The target is ABC-three component system middle component 7 from Pseudomonas, or possibly one domain of it: MPSKFTKLEESTIFKMHAILAEKEPGETVAQAFAKTRDQFLDASEFLAAMDVLFFLGYLDVQSEAGVIEYA

The starting binder is an antibody Fv: VH: QVQLQQPGAELVKPGASVKLSCKASGYTSTLYLMNWVKQRPGQGLEWIGNIFPLLARTNYNERFKSKATLTVDTSSSTAYMQLSSLTSDDSAVYYCARNDIDDPESYYWGQGTLVTVSA VL: EIVMTQAAPSVPVTPGESVSISCRSSKSLLTLSGFNALYWFLQRPGQSPQLLIYRALERASGVPDRFSGSGSGTAFTLRISRVEAEDVGVYYCLQQLTAKATFGAGTKLELK

This is the structural model for those sequences.
């Protein structure tokens, strides 16, 4: 029952899961977005979910190549 | 509207431990951190650490790893910080502060607990 | 660890003047979404800290519009126009780019 979550939190949790469920070592941010595109409104929404995952320590992004380092 | 309730004061002896509480009310989010912050008289704010209740994960300032232990009882919406091996340097006001991970404007503070370590 | 530096421990001000308070970080606070994970808090004497600015630029609800934030990356400024007596206190910047946070040392706003 989703009554423990606000609508925003449910959306955030689903978007985080969408990224983590498809994670592949060595992929770039662009590659991760391409394979999860149908679950996001646009790139901005995808990057917001990436920010939450980075904040929580599930991943890091190497700035030069855009390569994701999953924890 | 979120409210964080902390006891006003604790008087403790050197070498003892104390467990400070922070009870949250009026809140339904699960994507939040409960932070703990130290402030000695006339000094600045020092971040001690936080707990993420959804995953039961703690993050500590390295300076406080051996001093503080953070826990949460989600059924009572109460966060705890235990301070061990108390000395006079631990005399301070201790705040709890709650922030939402996905809503940066949601950052709320308790009124603080004054801990006095006296022989 | 991300170090936050507030170079001025205090700033003297005459009521009605404008003042700026600086904060620098040892690492960029810019997120992938293009926001900066930088907060400004005011602690008035005897009170808990109060949120003024989040995401470096955004004024929290109920905060007067004479408070504004600016900056990006590693350098940030809090500006207070037409300072009032109630603005006296200590201003802290806080980074929370990740779950581990760091406060600046604080800048005390003092009446001349």
């Amino acid at each position: 029952m989703p009554s423990k979550f606000t609508k925003l939190e449910e959306s955030t949790i689903f978007k985080m899961h969408a990224i983590l469920a498809e994670k592949e070592p060595g992929e770039t941010v662009a590659q991760a977005f391409a394979k999860t595109r149908d679950q996001f409104l646009d790139a901005s929404e995808f990057l917001a979910a990436m920010d939450v995952l980075f904040f929580l320590g599930y991943l890091d992004v190497q700035s030069e190549a855009g390569v994701i380092e999953y924890a | 509207q979120v409210q964080l309730q902390q006891p006003g004061a604790e008087l403790v002896k050197p070498g003892a431990s104390v467990k400070l509480s922070c009870k949250a009310s009026g809140y339904t989010s699960t994507l939040y951190l409960m932070n703990w912050v130290k402030q000695r008289p006339g000094q600045g704010l020092e971040w001690i650490g936080n707990i993420f209740p959804l995953l039961a994960r703690t993050n500590y300032n390295e300076r406080f790893k051996s001093k503080a232990t953070l826990t949460v009882d989600t059924s009572s919406s109460t966060a705890y910080m235990q301070l061990s091996s108390l000395t006079s340097d631990d005399s301070a006001v201790y705040y709890c502060a709650r922030n939402d991970i996905d809503d940066p404007e949601s950052y709320y503070w308790g009124q603080g607990t004054l801990v006095t370590v006296s022989a | 660890e991300i170090v936050m530096t507030q170079a001025a421990p205090s700033v003297p001000v005459t009521p009605g003047e404008s003042v700026s308070i600086s904060c620098r970080s040892s690492k960029s606070l810019l997120t992938l979404s293009g926001f900066n994970a930088l907060y400004w808090f005011l602690q008035r004497p005897g009170q808990s800290p109060q949120l003024l600015i989040y995401r470096a630029l955004e004024r929290a609800s109920g905060v007067p519009d004479r408070f504004s934030g600016s900056g990006s990356g590693t350098a940030f400024t809090l500006r207070i126009s037409r300072v009032e007596a109630e603005d006296v206190g200590v201003y802290y910047c806080l980074q929370q780019l990740t779950a581990k946070a760091t406060f600046g040392a604080g800048t005390k706003l003092e009446l001349k």

The site is mostly helical and hydrophobic. Heavy-chain loops meet Glu9, Thr12, Ile13, Val52, Leu56 and Tyr58, light-chain loops surround Asp51 and Phe54, and both chains touch Phe55. Binder residues carry H: or L: for heavy or light chain, numbered sequentially along each, while target residues have no prefix.

All structures and outcomes here come from computation, not experiment. Each round modifies the reference, the best design so far, and is compared with it.

Round 1 pairs H:L55F with H:D102Y and is predicted to be deleterious. H:Phe55 keeps the leucine's contact with Tyr58 and reaches Met16. H:Tyr102 hydrogen-bonds to Thr12, as the aspartate did, and adds packing on Leu8, Thr12 and Val52. However, L:Ala99 stops packing on Phe55, so the larger rings may come at a cost elsewhere.

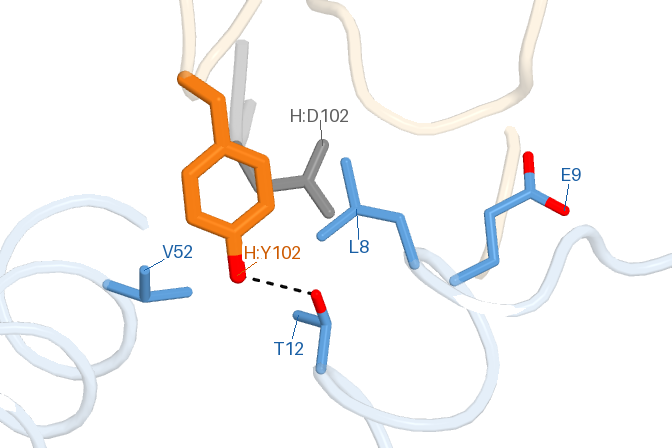
H:D102Y near Leu8, Glu9, Thr12 and Val52, with the old side chain gray, the new one orange and target residues blue. These views use one predicted model apiece and draw its polar contacts as dashes; the description keeps to bonds found in a majority of the models.

In round 2, H:L31K and H:D102L are predicted to be neutral, and the reference stays. H:Leu31 lay against Glu9, Thr12 and Ile13, whereas lysine keeps only Ile13. H:Leu102 trades the Thr12 hydrogen bond for packing on Glu9 and Ile13, perhaps covering for what position H:31 gives up.

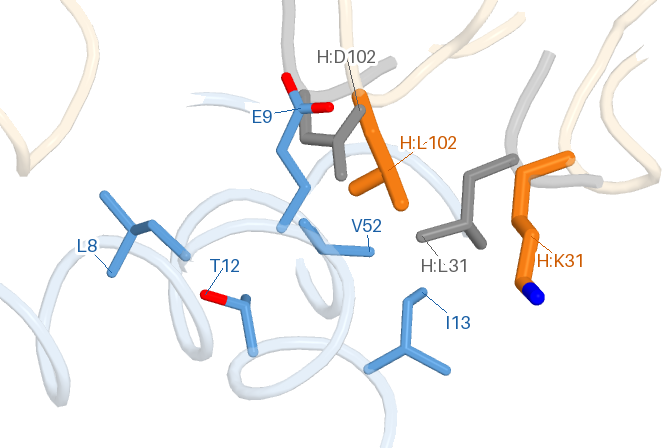
H:L31K and H:D102L with Leu8, Glu9, Thr12, Ile13 and Val52.

Round 3, H:L31F with L:S33Y, gives a large predicted loss. In CDR-L1, the small L:Ser33 bonded to the backbone of Leu47 and Ala48, and to Asp51 through both side chain and backbone. Tyrosine retains only part of the Asp51 bonding. H:Phe31 adds Leu8, but the pose shifts and the heavy chain loses its hydrogen bonds to Glu9 and Thr12. Either ring may be too bulky.

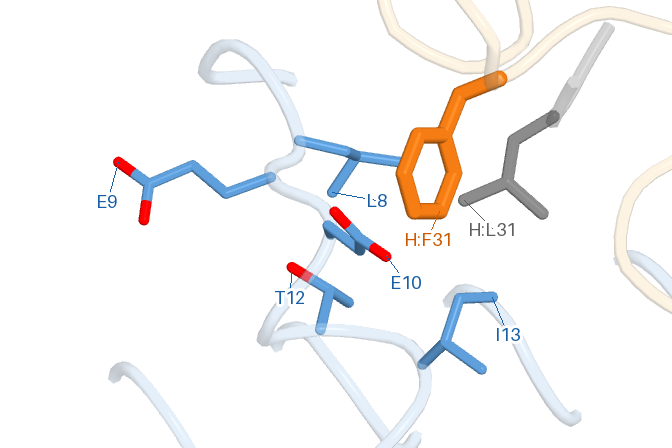
H:L31F beside Leu8, Glu9, Glu10, Thr12 and Ile13.

With H:S29Y and L:L32P, round 4 is predicted to bind worse. H:Ser29 bonded to Glu9, while the tyrosine finds no stable partner. L:Leu32 packed on Met50 and Val61 and made a backbone hydrogen bond to Asp51. Proline touches Phe54 and Val61 but has no amide hydrogen to donate, and that bond disappears.

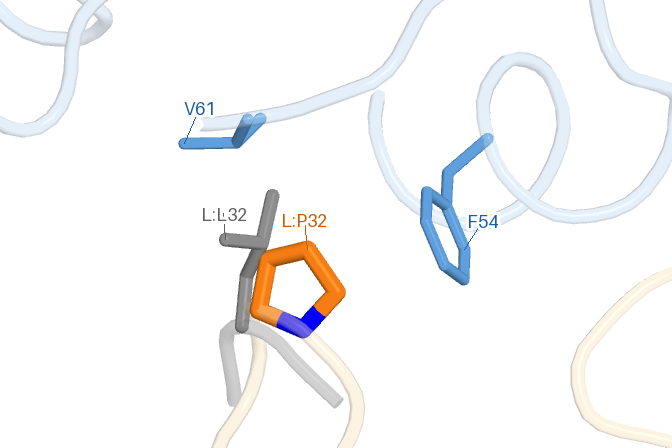
L:L32P near Phe54 and Val61, with the old binder superposed on the new pose.

The calculation strongly disfavors round 5, H:I101T plus L:L97V. In CDR-H3, H:Ile101 covered Val52 and Phe55, and threonine reaches only Phe55. L:Val97 still meets Phe54, as leucine did. A smaller, polar residue plausibly suits the greasy patch under H:101 poorly, though the valine may share the blame.

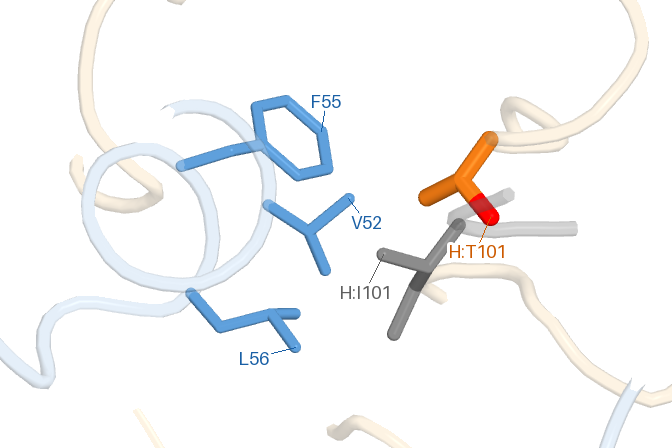
H:I101T against Val52, Phe55 and Leu56.

Round 6 brings L:L32Y and L:L97Q, predicted to be very harmful. L:Tyr32 keeps Met50 and Val61, adds packing on Asp51 and Phe54, and hydrogen-bonds to Met50 and Asp51. Next door, though, L:Ser33 loses its backbone bond to Asp51, and L:Gln97 puts a polar group where leucine met Phe54. Either could outweigh the new contacts.

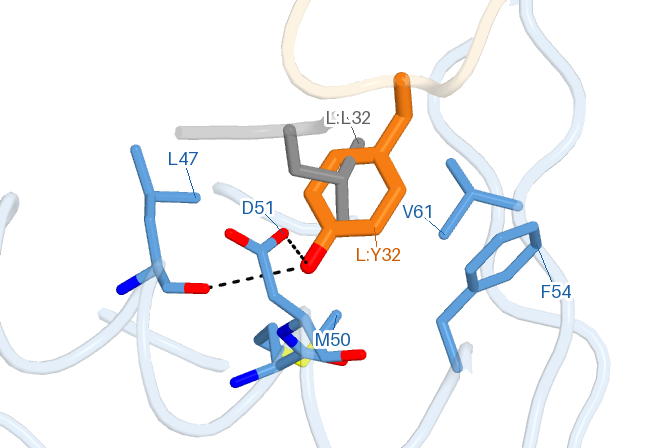
L:L32Y among Leu47, Met50, Asp51, Phe54 and Val61.

H:R57H and L:E58N make round 7 a predicted loss. The long H:Arg57 in CDR-H2 reached the backbone of Leu56, but histidine holds no lasting contact. H:Asp102 also releases Thr12. Position L:58 stays clear of the target with either residue, making the missing arginine the likelier cause.

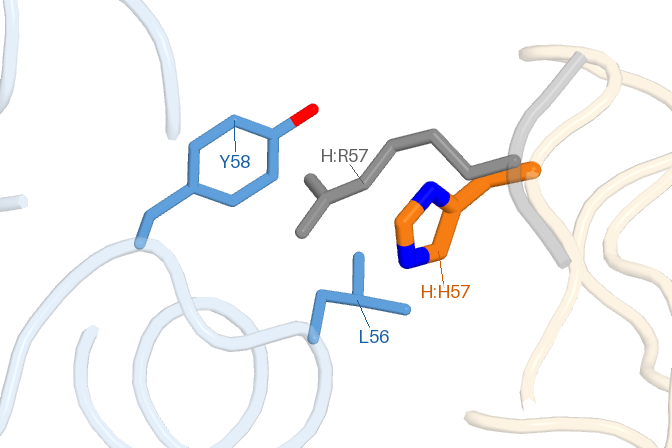
H:R57H alongside Leu56 and Tyr58.

Round 8 combines H:T28I and H:L55K and is disfavored by the calculation. Position H:28 is peripheral: threonine grazes Thr6 and Glu9, and isoleucine grazes only Glu9. H:Lys55 merely brushes Tyr58, where leucine packed, and L:Ala99 loses its packing on Phe55. A charged side chain may be a poorer cover for the Tyr58 ring.

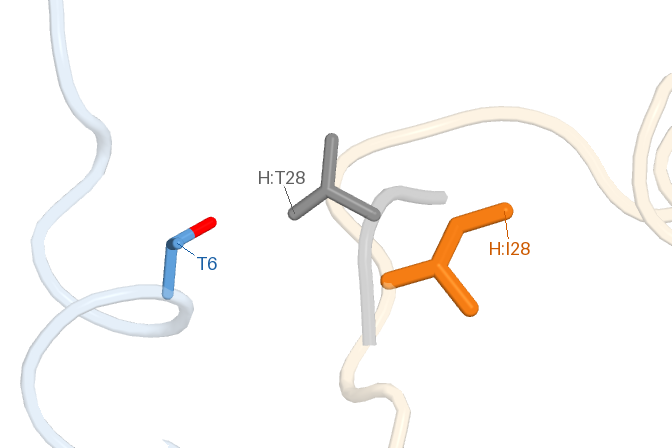
H:T28I next to Thr6.

For round 9, H:S29F and L:A99P are predicted to be strongly deleterious. No reliable pose emerges, so the new contacts are unknown. In the reference, H:Ser29 bonds to Glu9, and L:Ala99 in CDR-L3 both packs on Phe55 and pairs with it backbone to backbone. Phenylalanine lacks the serine's hydroxyl, and proline could disrupt the backbone pairing.

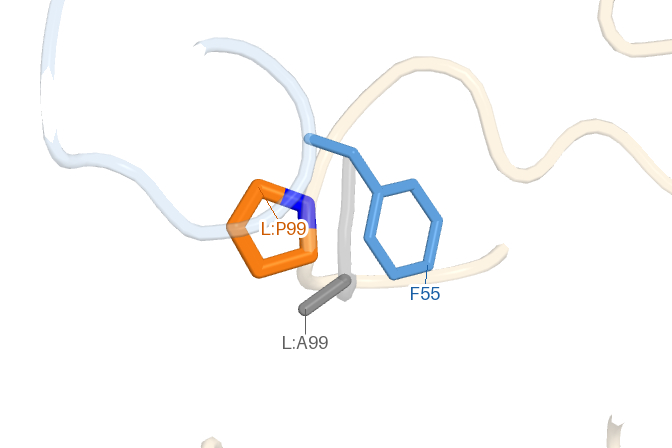
L:A99P near Phe55, with the variant superposed on the earlier design's pose.

Round 10 introduces H:I101F and L:Q96M, a predicted gain that becomes the new reference. H:Phe101 packs on Phe55 but gives up Val52, and L:Met96 touches Phe55 more lightly than glutamine did. H:Leu31 and H:Asp102 pick up Leu8, and H:Arg57 settles against Tyr58, while the H:Leu55 packing on Tyr58 and the H:Asp102 bond to Thr12 lapse. Aromatic contact with Phe55 may help, but the two changes cannot be separated.

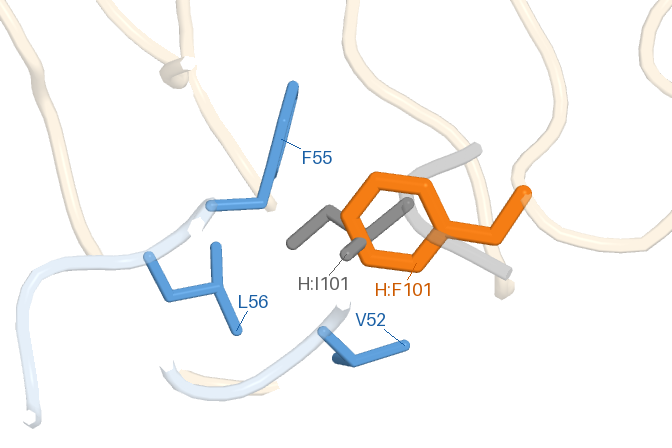
H:I101F with Val52, Phe55 and Leu56.

In round 11, H:D102E and L:F35L are predicted to be harmful. The longer H:Glu102 keeps Leu8 and restores a hydrogen bond to Thr12. L:Phe35 only skimmed Asp51, and leucine loses even that. H:Leu31 leaves Leu8, but L:Thr31 gains a bond to Asp51, and the contacts offer no clear explanation.

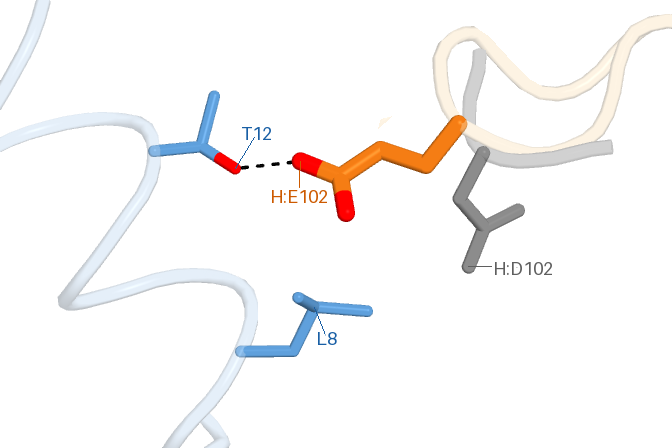
H:D102E beside Leu8 and Thr12.

Round 12, H:S29G with L:S33T, is predicted to bind worse. H:Ser29 by now only grazes Glu9, as does glycine. L:Thr33 preserves the serine's bonds to Asp51 and adds packing on Leu47, Ala48 and Asp51. The contacts do not account for the result, though glycine's flexibility or threonine's extra methyl could carry a cost.

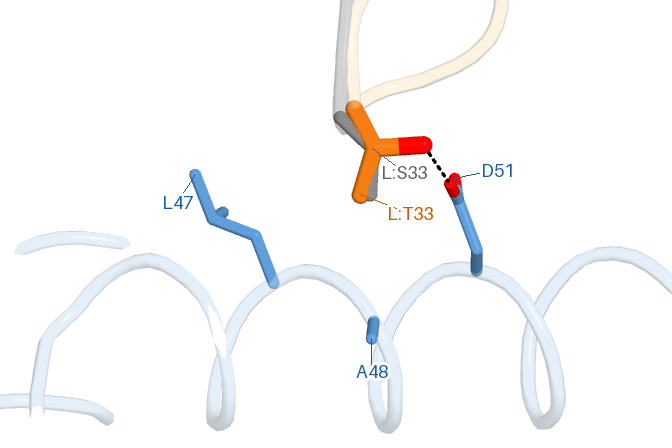
L:S33T against Leu47, Ala48 and Asp51.

H:L55G and H:R57Q are predicted to be deleterious in round 13. Glycine removes the leucine's light contacts with Met16, Leu56 and Tyr58. H:Gln57 keeps the arginine's hydrogen bond to Tyr58 but loses both the packing on that ring and the bond to the Leu56 backbone. As with histidine, a shorter side chain seems unable to do arginine's whole job.

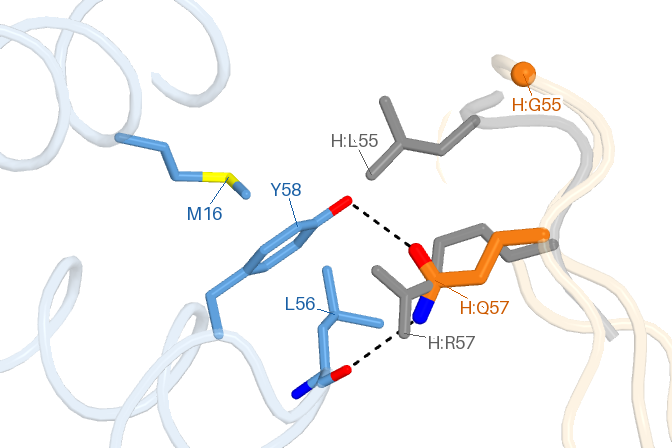
H:R57Q and H:L55G near Met16, Leu56 and Tyr58.

Round 14 tries H:L54N and L:A99M, for a large predicted loss. H:Leu54 packed on Phe5, Glu9 and Ile13, while L:Ala99 held Phe55. The antibody now adopts a different pose, with H:Asn54 bonding to Asp51 and L:Met99 resting on Gln62 and Ser63. Losing a hydrophobic contact, crowding the alanine's spot, or both may have dislodged it.

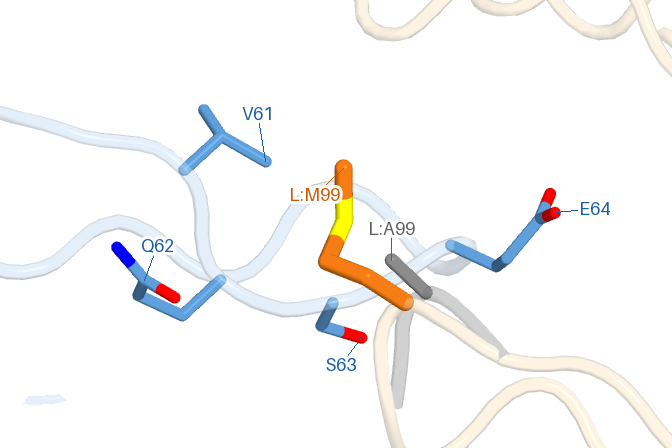
L:A99M by Val61, Gln62, Ser63 and Glu64, with the old binder superposed on the new pose.

Round 15, H:L55A plus L:L97I, is predicted to bind much worse. Alanine keeps only a faint touch on Tyr58, losing those on Met16 and Leu56, and L:Ile97 packs on Phe54 as leucine did. Such small differences do not explain so large a drop. Still, every replacement of L:Leu97 has accompanied a large predicted loss, hinting that its shape matters.

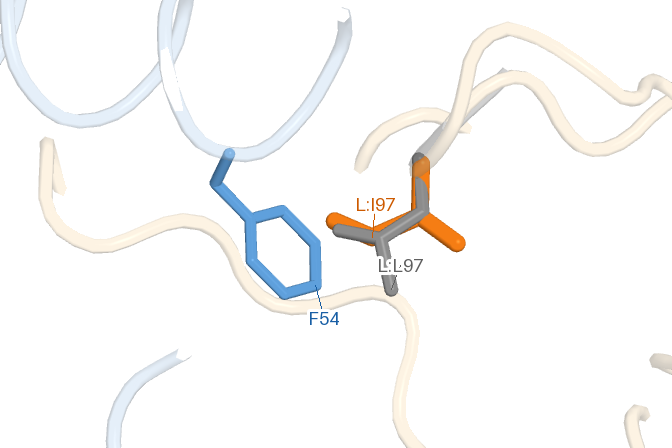
L:L97I against Phe54.

In round 16, H:L31T and L:T98V are predicted to be beneficial, and both are carried forward. H:Thr31 packs on Ile13, where leucine touched Leu8 and Thr12. L:Val98 stays on Phe54, with a methyl replacing the hydroxyl, which plausibly suits the ring. H:Phe101 now reaches Val52, H:Asp102 bonds to Thr12 again, and L:Ser33 bonds to the Ala48 backbone. Either change, or both, may be responsible.

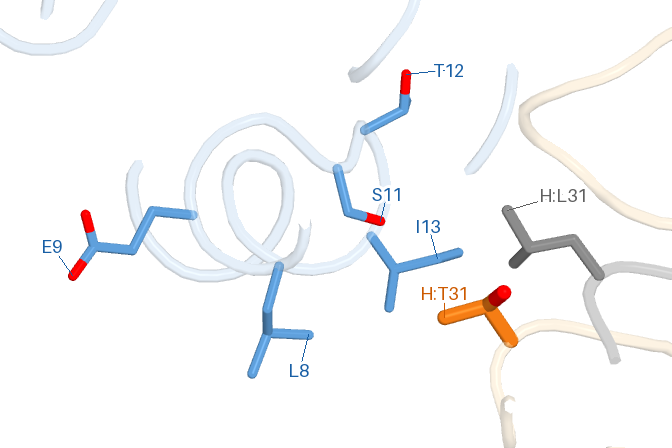
H:L31T with Leu8, Glu9, Ser11, Thr12 and Ile13.

That design is the best overall. It carries H:L31T, H:I101F, L:Q96M and L:T98V, has a confidently modelled interface, and is predicted to bind better than the start.

Its sequence is: VH: QVQLQQPGAELVKPGASVKLSCKASGYTSTTYLMNWVKQRPGQGLEWIGNIFPLLARTNYNERFKSKATLTVDTSSSTAYMQLSSLTSDDSAVYYCARNDFDDPESYYWGQGTLVTVSA VL: EIVMTQAAPSVPVTPGESVSISCRSSKSLLTLSGFNALYWFLQRPGQSPQLLIYRALERASGVPDRFSGSGSGTAFTLRISRVEAEDVGVYYCLQMLVAKATFGAGTKLELK

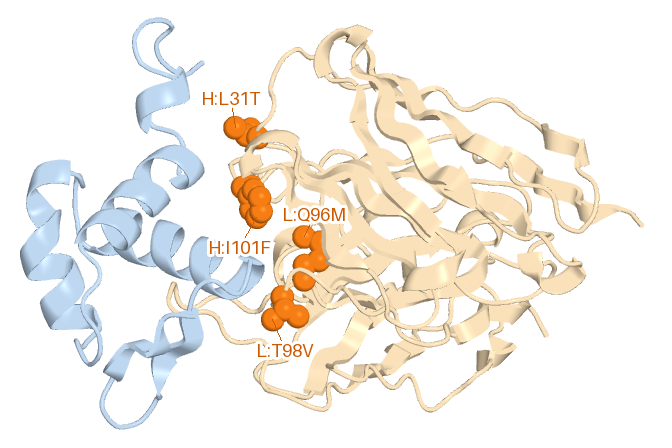
The whole final complex, with the target pale blue, the binder pale orange and side chains that differ from the start as orange spheres.

Every change was tested in a pair, so preferences at single positions are inferences. The predictions favor hydrophobic cover for the target's Ile13, Val52, Phe54 and Phe55. That means phenylalanine at H:101, supported by H:Leu33, H:Phe52 and H:Leu54, with leucine at L:97 and valine at L:98 against Phe54. A compact threonine at H:31 and methionine at L:96 accompany the predicted gains.

They also favor keeping the polar anchors. A small L:Ala99 pairs with the Phe55 backbone, and L:Leu32 and L:Ser33 grip Asp51, the leucine also covering Met50 and Val61. A long H:Arg57 spans Leu56 and Tyr58. H:Asp102 bonds to Thr12, although that bond alone does not track the outcomes.

The calculation disfavors designs with proline or bulkier residues at L:32, L:33 or L:99, polar replacements at H:54, H:101 or L:97, or shorter side chains at H:57. No tested substitute for H:Ser29, H:Leu55 or L:Leu97 appears in a favored design, and extra contacts from a larger side chain are not enough to ensure a predicted gain.